# Side-chain recognition between a minibinder and protein RnfH

Target, protein RnfH: MSSEGELGIEVVYALPGQQTVLRVELPAGSTAGDALNASGVLERHPEIDLTRQSVGVFGQIVGLDTPLHNGDRVEVYRPLQVDPKEARKRRAARKAS

Starting binder, 88 residues: SEEAEERAELEFQILLQRMYAQFIGVLSEEQQRRMAEKVREAFERGELSEEALERELRDVGGGISEAAFRRLLDRFIAILRDQRRRNQ

The two are predicted to dock like this:
């Protein structure tokens, strides 16, 4: 019986028309926050603000301290706050098409 | 209120993004687009339910394995239930 190995983790940030999928190996006991930091997703997408954007594992919103299991996918979701003028423009554009 | 409607739309878009993350590697891009359309239509009519998700995934997801169908559906249902809890 050898020591438990590393976790294979995917980190995903999916926007309309753009998907970032990164893979990292992490020690057993690593958390969702560890995966985000180790993957480099925050440097690749500096607009990510974890005080405004939820993080999930397979669709379930979790805290950054949440321990991961091998094969987990950590997902960053877009923020709740949207400029009301932009929301109205999007609705108008949908009707026009 | 208008502010409540804007928040509900934002929360729906996050719900849809959570579902989109599950599609990657399972549904084709066309299937993903069709599923998103069905979910939005159901949401706009006030008919988004666990039964609607199962029906639409069955209709859209032709060709995926039963195991993949079950995994996706279970995740969609969990996402929908979580959304309902947050709206209380």
């Amino acid at each position: 019986m050898s020591s438990e190995g590393e976790l294979g983790i995917e980190v995903v940030y999916a926007l309309p028309g753009q998907q970032t999928v990164l893979r990292v190996e992490l020690p057993a006991g690593s958390t969702a926050g560890d995966a985000l930091n180790a993957s480099g997703v925050l440097e690749r997408h500096p607009e990510i603000d974890l005080t405004r954007q939820s993080v999930g594992v397979f669709g379930q919103i979790v805290g950054l301290d949440t321990p991961l299991h091998n094969g987990d996918r950590v997902e960053v979701y877009r923020p709740l706050q949207v400029d009301p003028k932009e929301a109205r423009k999007r609705r108008a554009a949908r009707k026009a098409s | 209120s208008e502010e409540a409607e804007e928040r509900a739309e934002l929360e729906f878009q996050i719900l849809l993004q959570r579902m989109y993350a599950q599609f990657i590697g399972v549904l084709s891009e066309e299937q993903q687009r069709r599923m998103a359309e069905k979910v939005r239509e159901a949401f706009e009519r006030g008919e988004l339910s666990e039964e609607a998700l199962e029906r639409e995934l069955r209709d859209v997801g032709g060709g995926i394995s039963e195991a993949a169908f079950r995994r996706l559906l279970d995740r969609f249902i969990a996402i929908l239930r979580d959304q309902r809890r947050r709206n209380q």

The site on RnfH combined strand residues, including Gln19, Arg73 and Glu75, with two loop segments, Phe58 to Ile61 and Tyr77 to Val82. An arginine-rich target helix bordered it. The binder laid helix 1 across this surface, while helix 4 met the Phe58 loop.

All structures and binding outcomes here were computed rather than measured. Each variant was compared with the parent sequence, meaning the best design up to that point.

## The strand face, Phe58 and the periphery

A21I enlarged a helix 1 alanine that rested on target Glu75 and formed a backbone hydrogen bond to target Arg73. Versus the parent sequence, the variant was predicted to bind about equally well, and it was not kept. Isoleucine preserved both interactions and also reached target Val12 and Tyr77, but the wider contact apparently brought no net benefit.

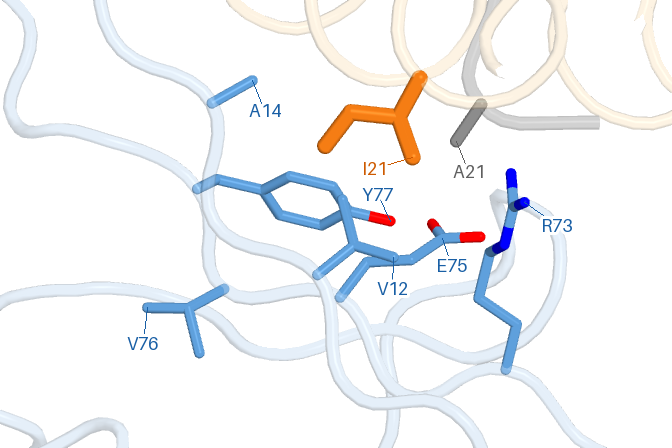
A21I is shown with the old side chain gray, the new one orange and target residues, including Val12, Arg73, Glu75 and Tyr77, blue. Here and below, any dashes link polar atoms that lie close in one sampled model; some don't hold up in repeat predictions, and the text doesn't count them.

R75K replaced the helix 4 arginine that lay against target Phe58. With this edit, the binder was predicted to bind less readily. Lysine only grazed the ring. It retains the positive charge but lacks arginine's reach and flat guanidinium group, so charge alone was probably insufficient here.

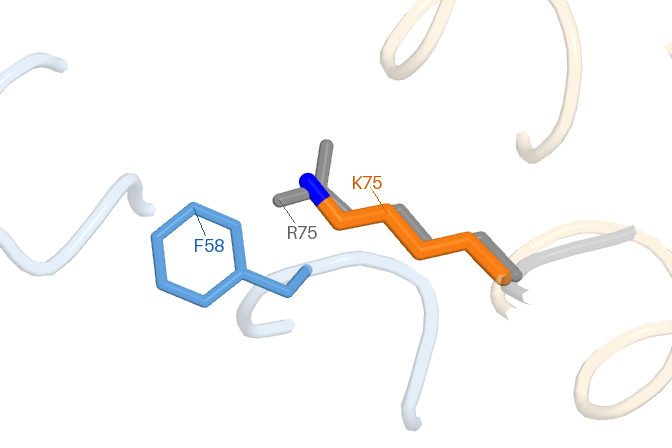
R75K is shown beside target Phe58, with the old binder laid onto the new pose.

E44D shortened a helix 2 glutamate that had no lasting contact with the target. What followed was a large predicted enhancement of binding, and the variant became the parent sequence. Asp44 had no stable partner either, but contacts appeared along helix 1: Glu9 met target Val82, Gln13 hydrogen-bonded to the backbone of target Gln81, and Ile14 met target Tyr77. An indirect adjustment of the fit is possible, although the contacts at position 44 did not explain the gain.

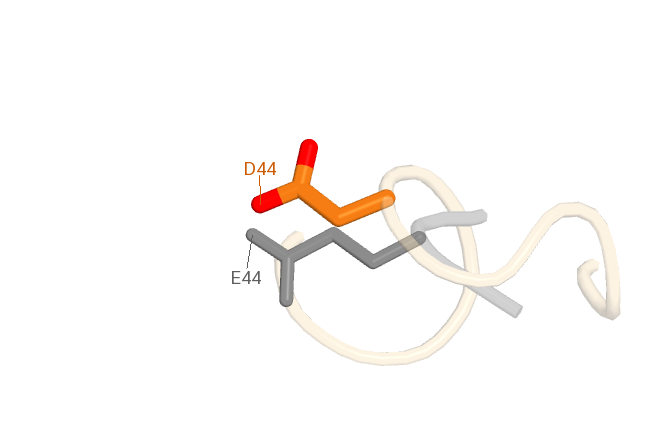
E44D is shown with no target residue close enough to be drawn.

A21I was next made in the Asp44 background, where the alanine still touched target Glu75 and Arg73. When the edit was applied, modelled binding weakened. Isoleucine again added target Val12 and Tyr77, but binder Gln13 lost its bond to target Gln81, and binder Ile14 left target Tyr77. The branched side chain may have gained local contact at the expense of the fit farther along the helix. In neither background did it improve on alanine.

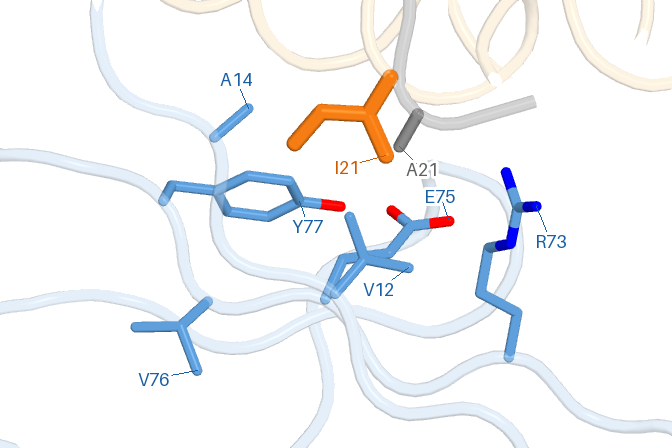
A21I is shown among target Val12, Ala14, Arg73, Glu75, Val76 and Tyr77.

## Charged side chains on helices 1 and 4

E5R reversed the charge of a glutamate near the start of helix 1, which leaned on target Arg91 and formed a salt bridge with it. The edit weakened predicted binding. Arg5 found no consistent partner, the binder shifted, and the three helix 1 contacts that had accompanied E44D disappeared. Repulsion from the target's arginine-rich helix was a plausible cause.

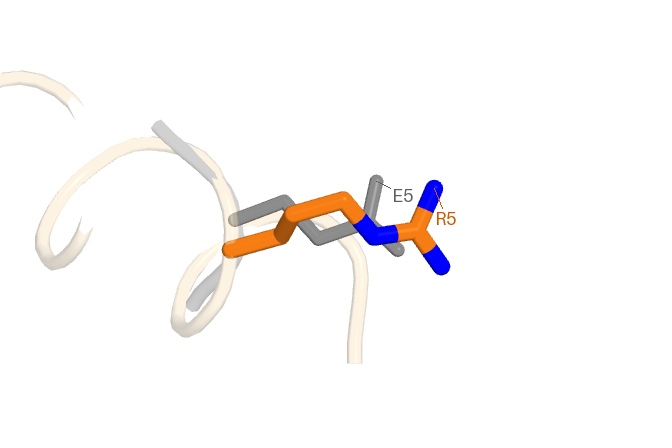
E5R is shown with the old binder laid onto the new pose and no target residue near enough to draw.

R18V removed a helix 1 arginine that hydrogen-bonded to the backbone of target Gly59 and lay across target Ile61 and Tyr77. This edit was expected to lower affinity sharply, and the variant could not be placed reliably on the target. Arginine offers a long nonpolar stem tipped with hydrogen-bond donors, and valine probably could not span the two target loops in its place.

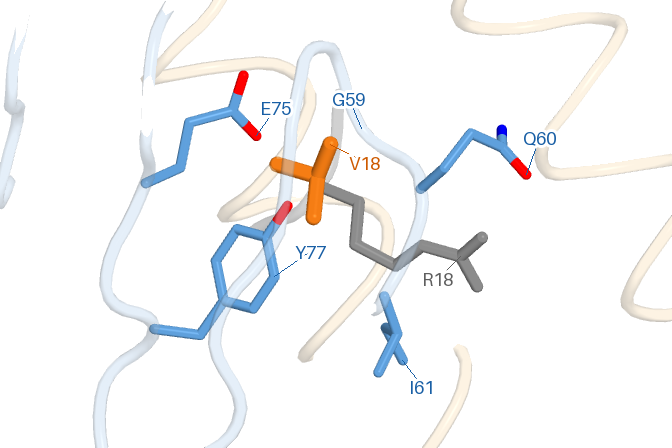
R18V is shown laid onto the earlier design's pose, near target Gly59, Ile61 and Tyr77.

E5W put a large aromatic side chain in place of the glutamate paired with target Arg91. Relative to the parent sequence, predicted binding was about the same, and Glu5 stayed. Tryptophan gave up the salt bridge but remained against Arg91, as aromatic rings often do with cations. The ion pair therefore seemed dispensable when another compatible contact replaced it.

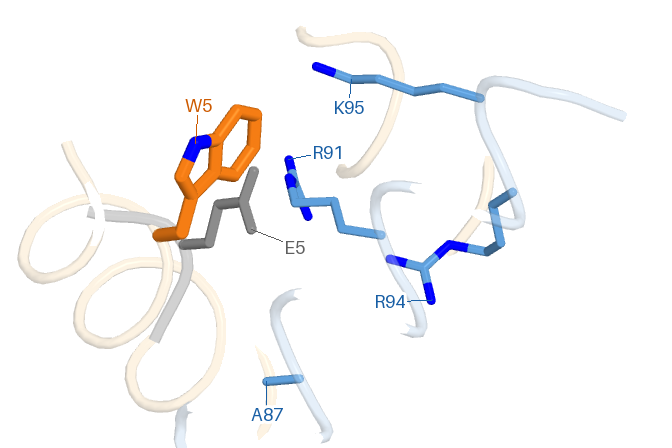
E5W is shown with target Ala87, Arg91, Arg94 and Lys95.

R75F exchanged the binder arginine on target Phe58 for an aromatic ring. So edited, the binder was predicted to bind far less readily. Phe75 still touched Phe58, while binder Ile14 lost target Tyr77, a change that hardly explained so large a decline. Taken with R75K, the result suggested that the position favored arginine's combination of charge, length and a flat end.

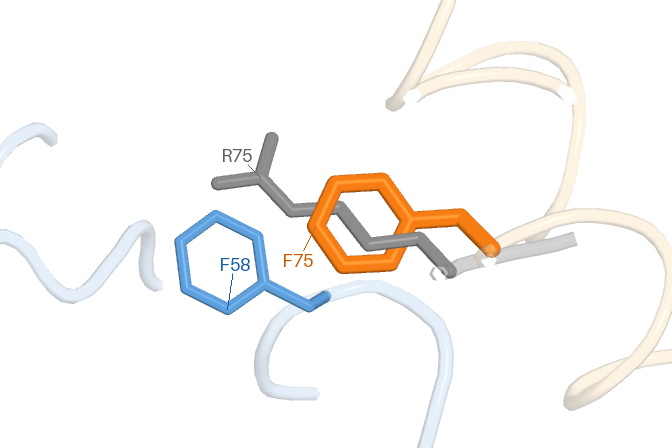
R75F is shown beside target Phe58.

## The helix 1 glutamines and the adjoining loop

Q13Y changed a binder glutamine that lay against target Gln81 and hydrogen-bonded to its backbone. The computed consequence was a severe impairment of binding. Tyrosine bonded instead to the backbone of target Pro79 and rested on Pro79 and Leu80. Binder Glu9 and Leu10 both lost target Val82, binder Ile14 lost target Tyr77, and binder Arg40 approached the like-charged target Arg94. Accommodating the ring seemed to cost more than its new contacts returned.

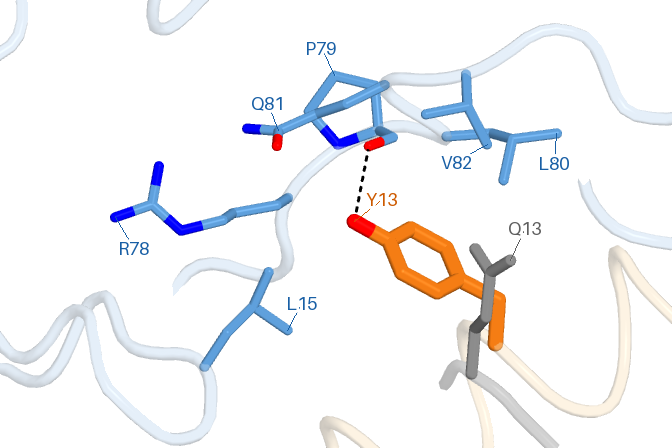
Q13Y is shown alongside target Pro79, Leu80, Gln81 and Val82.

I24D altered the binder loop after helix 1, where isoleucine touched target Gln19 and Arg73 and made a backbone hydrogen bond to the latter. With the edit applied, association was expected to weaken greatly, and no dependable bound arrangement emerged. Although an acid might seem suited to a neighboring arginine, this position probably needed nonpolar bulk, and aspartate is costly to withdraw from water.

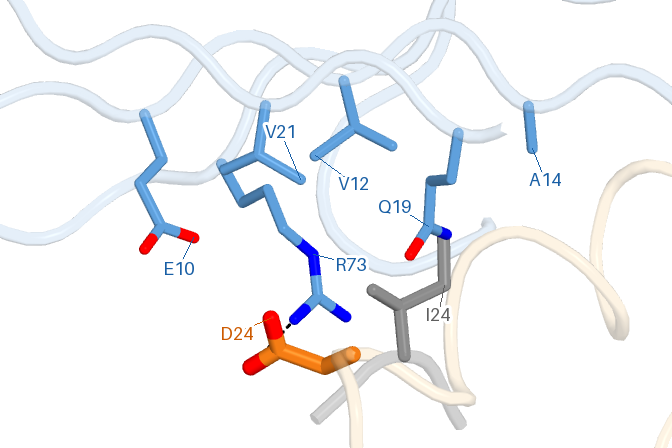
I24D is shown with target Glu10, Val12, Gln19, Val21 and Arg73.

Q22Y replaced a binder glutamine that contacted target Phe58 and hydrogen-bonded to target Glu75. The edit greatly weakened modelled binding and left the binder's placement uncertain. A rigid tyrosine ring was likely too bulky to reproduce the amide's fit between those two residues.

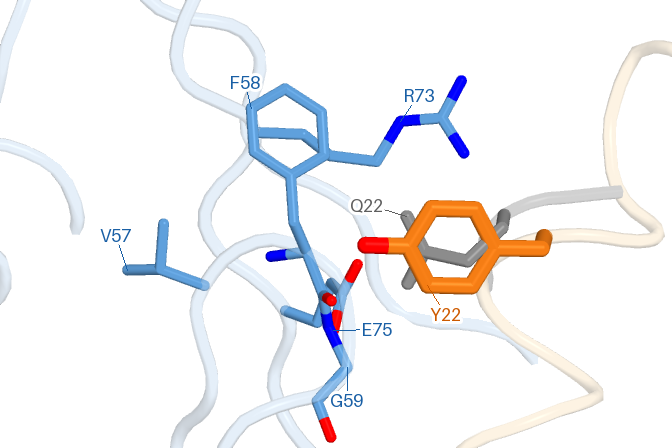
Q22Y is shown near target Phe58, Gly59, Arg73 and Glu75.

Q13N shortened the binder glutamine that rested on target Gln81 and bonded to its backbone. The edit was expected to lower affinity. Asparagine kept the hydrogen bond but lost the accompanying packing. Since tyrosine had also fared worse, glutamine appeared to offer the length and shape needed to make both interactions.

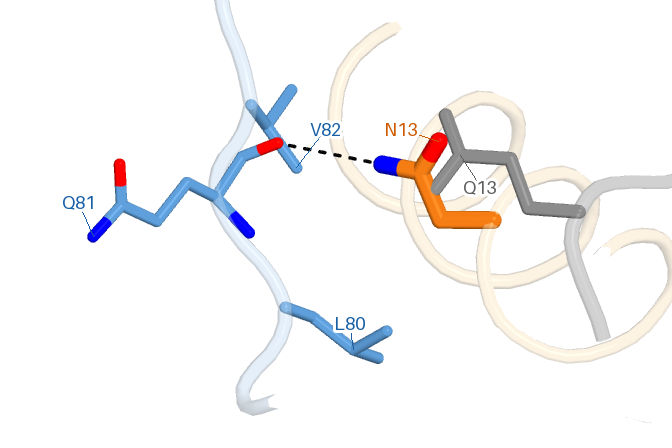
Q13N is shown with target Leu80, Gln81 and Val82.

Q17V removed a binder glutamine that lay along target Tyr77 and Arg78 and hydrogen-bonded to the Arg78 backbone. Compared with the parent sequence, the variant was predicted to bind far worse, and its position on the target was unresolved. Valine has no side-chain hydrogen-bonding group and is less suited to a helix, either of which could have contributed.

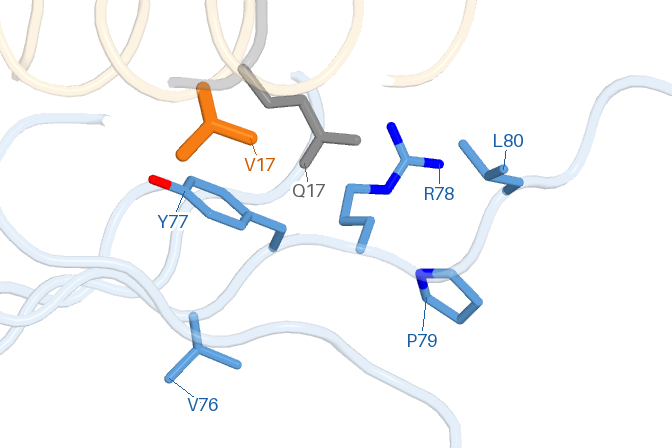
Q17V is shown against target Val76, Tyr77, Arg78, Pro79 and Leu80.

## The Tyr77 patch and the rim

Q32Y changed a helix 2 glutamine that only brushed target Gln19. The binder was predicted to bind much as before, and the edit was not carried forward. Tyr32 made no persistent contact, although binder Ile24 gained target Val12 and binder Glu29 bonded to target Gln19. Position 32 seemed to contribute little.

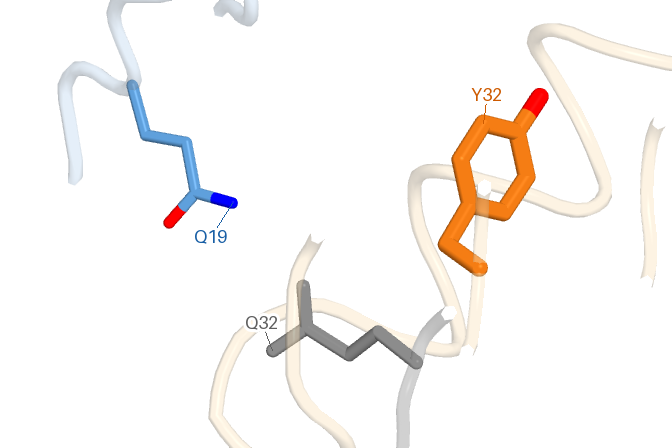
Q32Y is shown near target Gln19.

I14L moved the branch point of a helix 1 side chain seated on target Tyr77 and Leu80. Enhanced binding followed in the prediction, and this variant became the parent sequence. Leucine kept both partners and added target Ile61, while binder Tyr20 gained a hydrogen bond to target Gln19. Because the two isomers are alike in size, the gain probably came from a shape that better covered this hydrophobic patch.

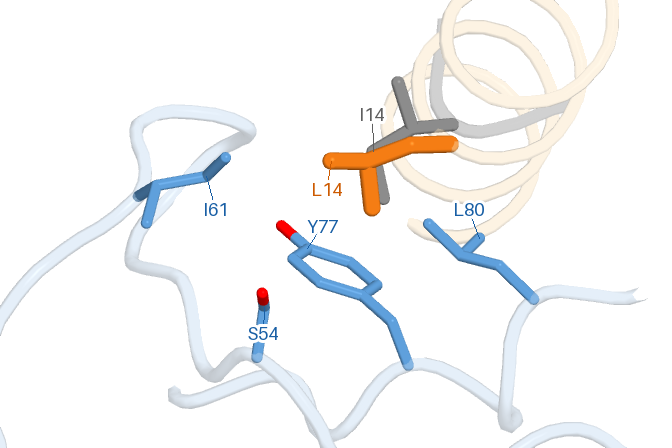
I14L is shown among target Ser54, Ile61, Tyr77 and Leu80.

Y20E replaced that binder tyrosine, which rested on target Ala14 as well as bonding to Gln19. With the edit in place, modelled binding strengthened, and the variant became the parent sequence. Glu20 traded both contacts for a salt bridge with target Arg78. Pairing with this charge, on a residue whose backbone binder Gln17 already held, was apparently worth more than the ring's interactions.

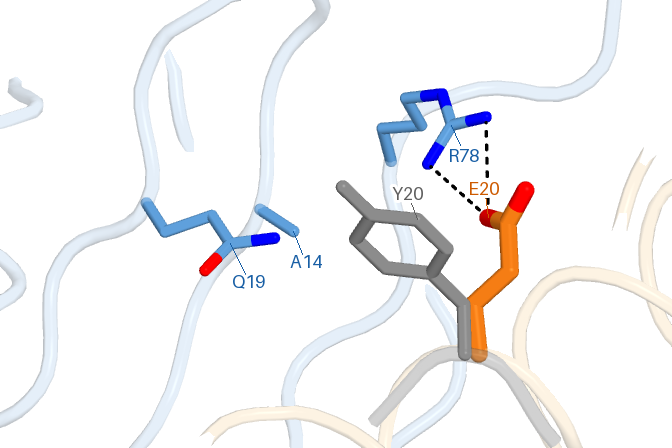
Y20E is shown with target Ala14, Gln19 and Arg78.

D44E restored the longer acid in helix 2, where aspartate by then made a backbone hydrogen bond to target Arg94. The edit left predicted binding essentially unchanged, so Asp44 remained. Glu44 lay against target Arg90 in a salt bridge, and binder Glu2 paired with target Arg88. The earlier advantage of aspartate thus seemed to depend on the surrounding sequence.

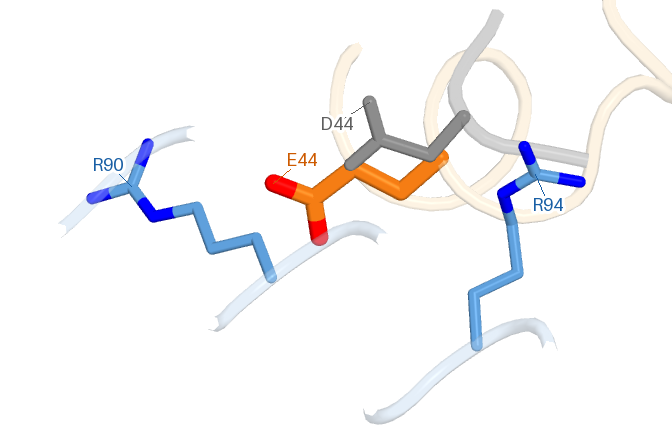
D44E is shown beside target Arg90 and Arg94.

## The assembled interface

The best design overall carried I14L/Y20E/E44D. It was predicted to bind far better than the starting binder, with a confidently modelled interface.

Final binder: SEEAEERAELEFQLLLQRMEAQFIGVLSEEQQRRMAEKVREAFDRGELSEEALERELRDVGGGISEAAFRRLLDRFIAILRDQRRRNQ

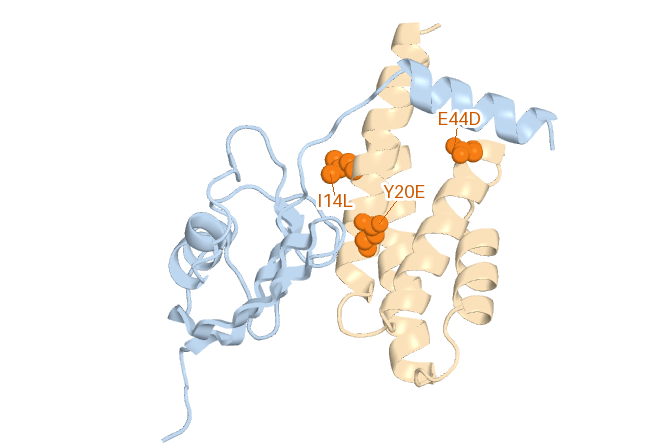
The whole final complex is shown with the target pale blue, the binder pale orange and the side chains that differ from the start as orange spheres.

The predictions favored a binder whose first helix combined hydrophobic packing with hydrogen bonds to the target's loop backbones. Binder Leu10 and Leu14 together covered target Ile61, Tyr77, Leu80 and Val82. Binder Gln13, Gln17 and Arg18 supplied long polar side chains that reached the backbones of target Gln81, Arg78 and Gly59, respectively.

Around this core, the preferred binder residues were glutamate at 20 for target Arg78, a small side chain at 21, glutamine at 22 for target Glu75, nonpolar isoleucine at 24, and arginine at 75 for target Phe58. Binder position 32 tolerated tyrosine, position 5 accepted glutamate or tryptophan, and either acid served at 44 in the final background.

The predictions argued against a positive charge at binder position 5, valine at 17 or 18, an acid at 24, and the aromatic replacements tried at 13, 22 and 75. Even asparagine at 13 and lysine at 75 were disfavored, suggesting that this target responded to a side chain's reach and shape as well as its chemical class.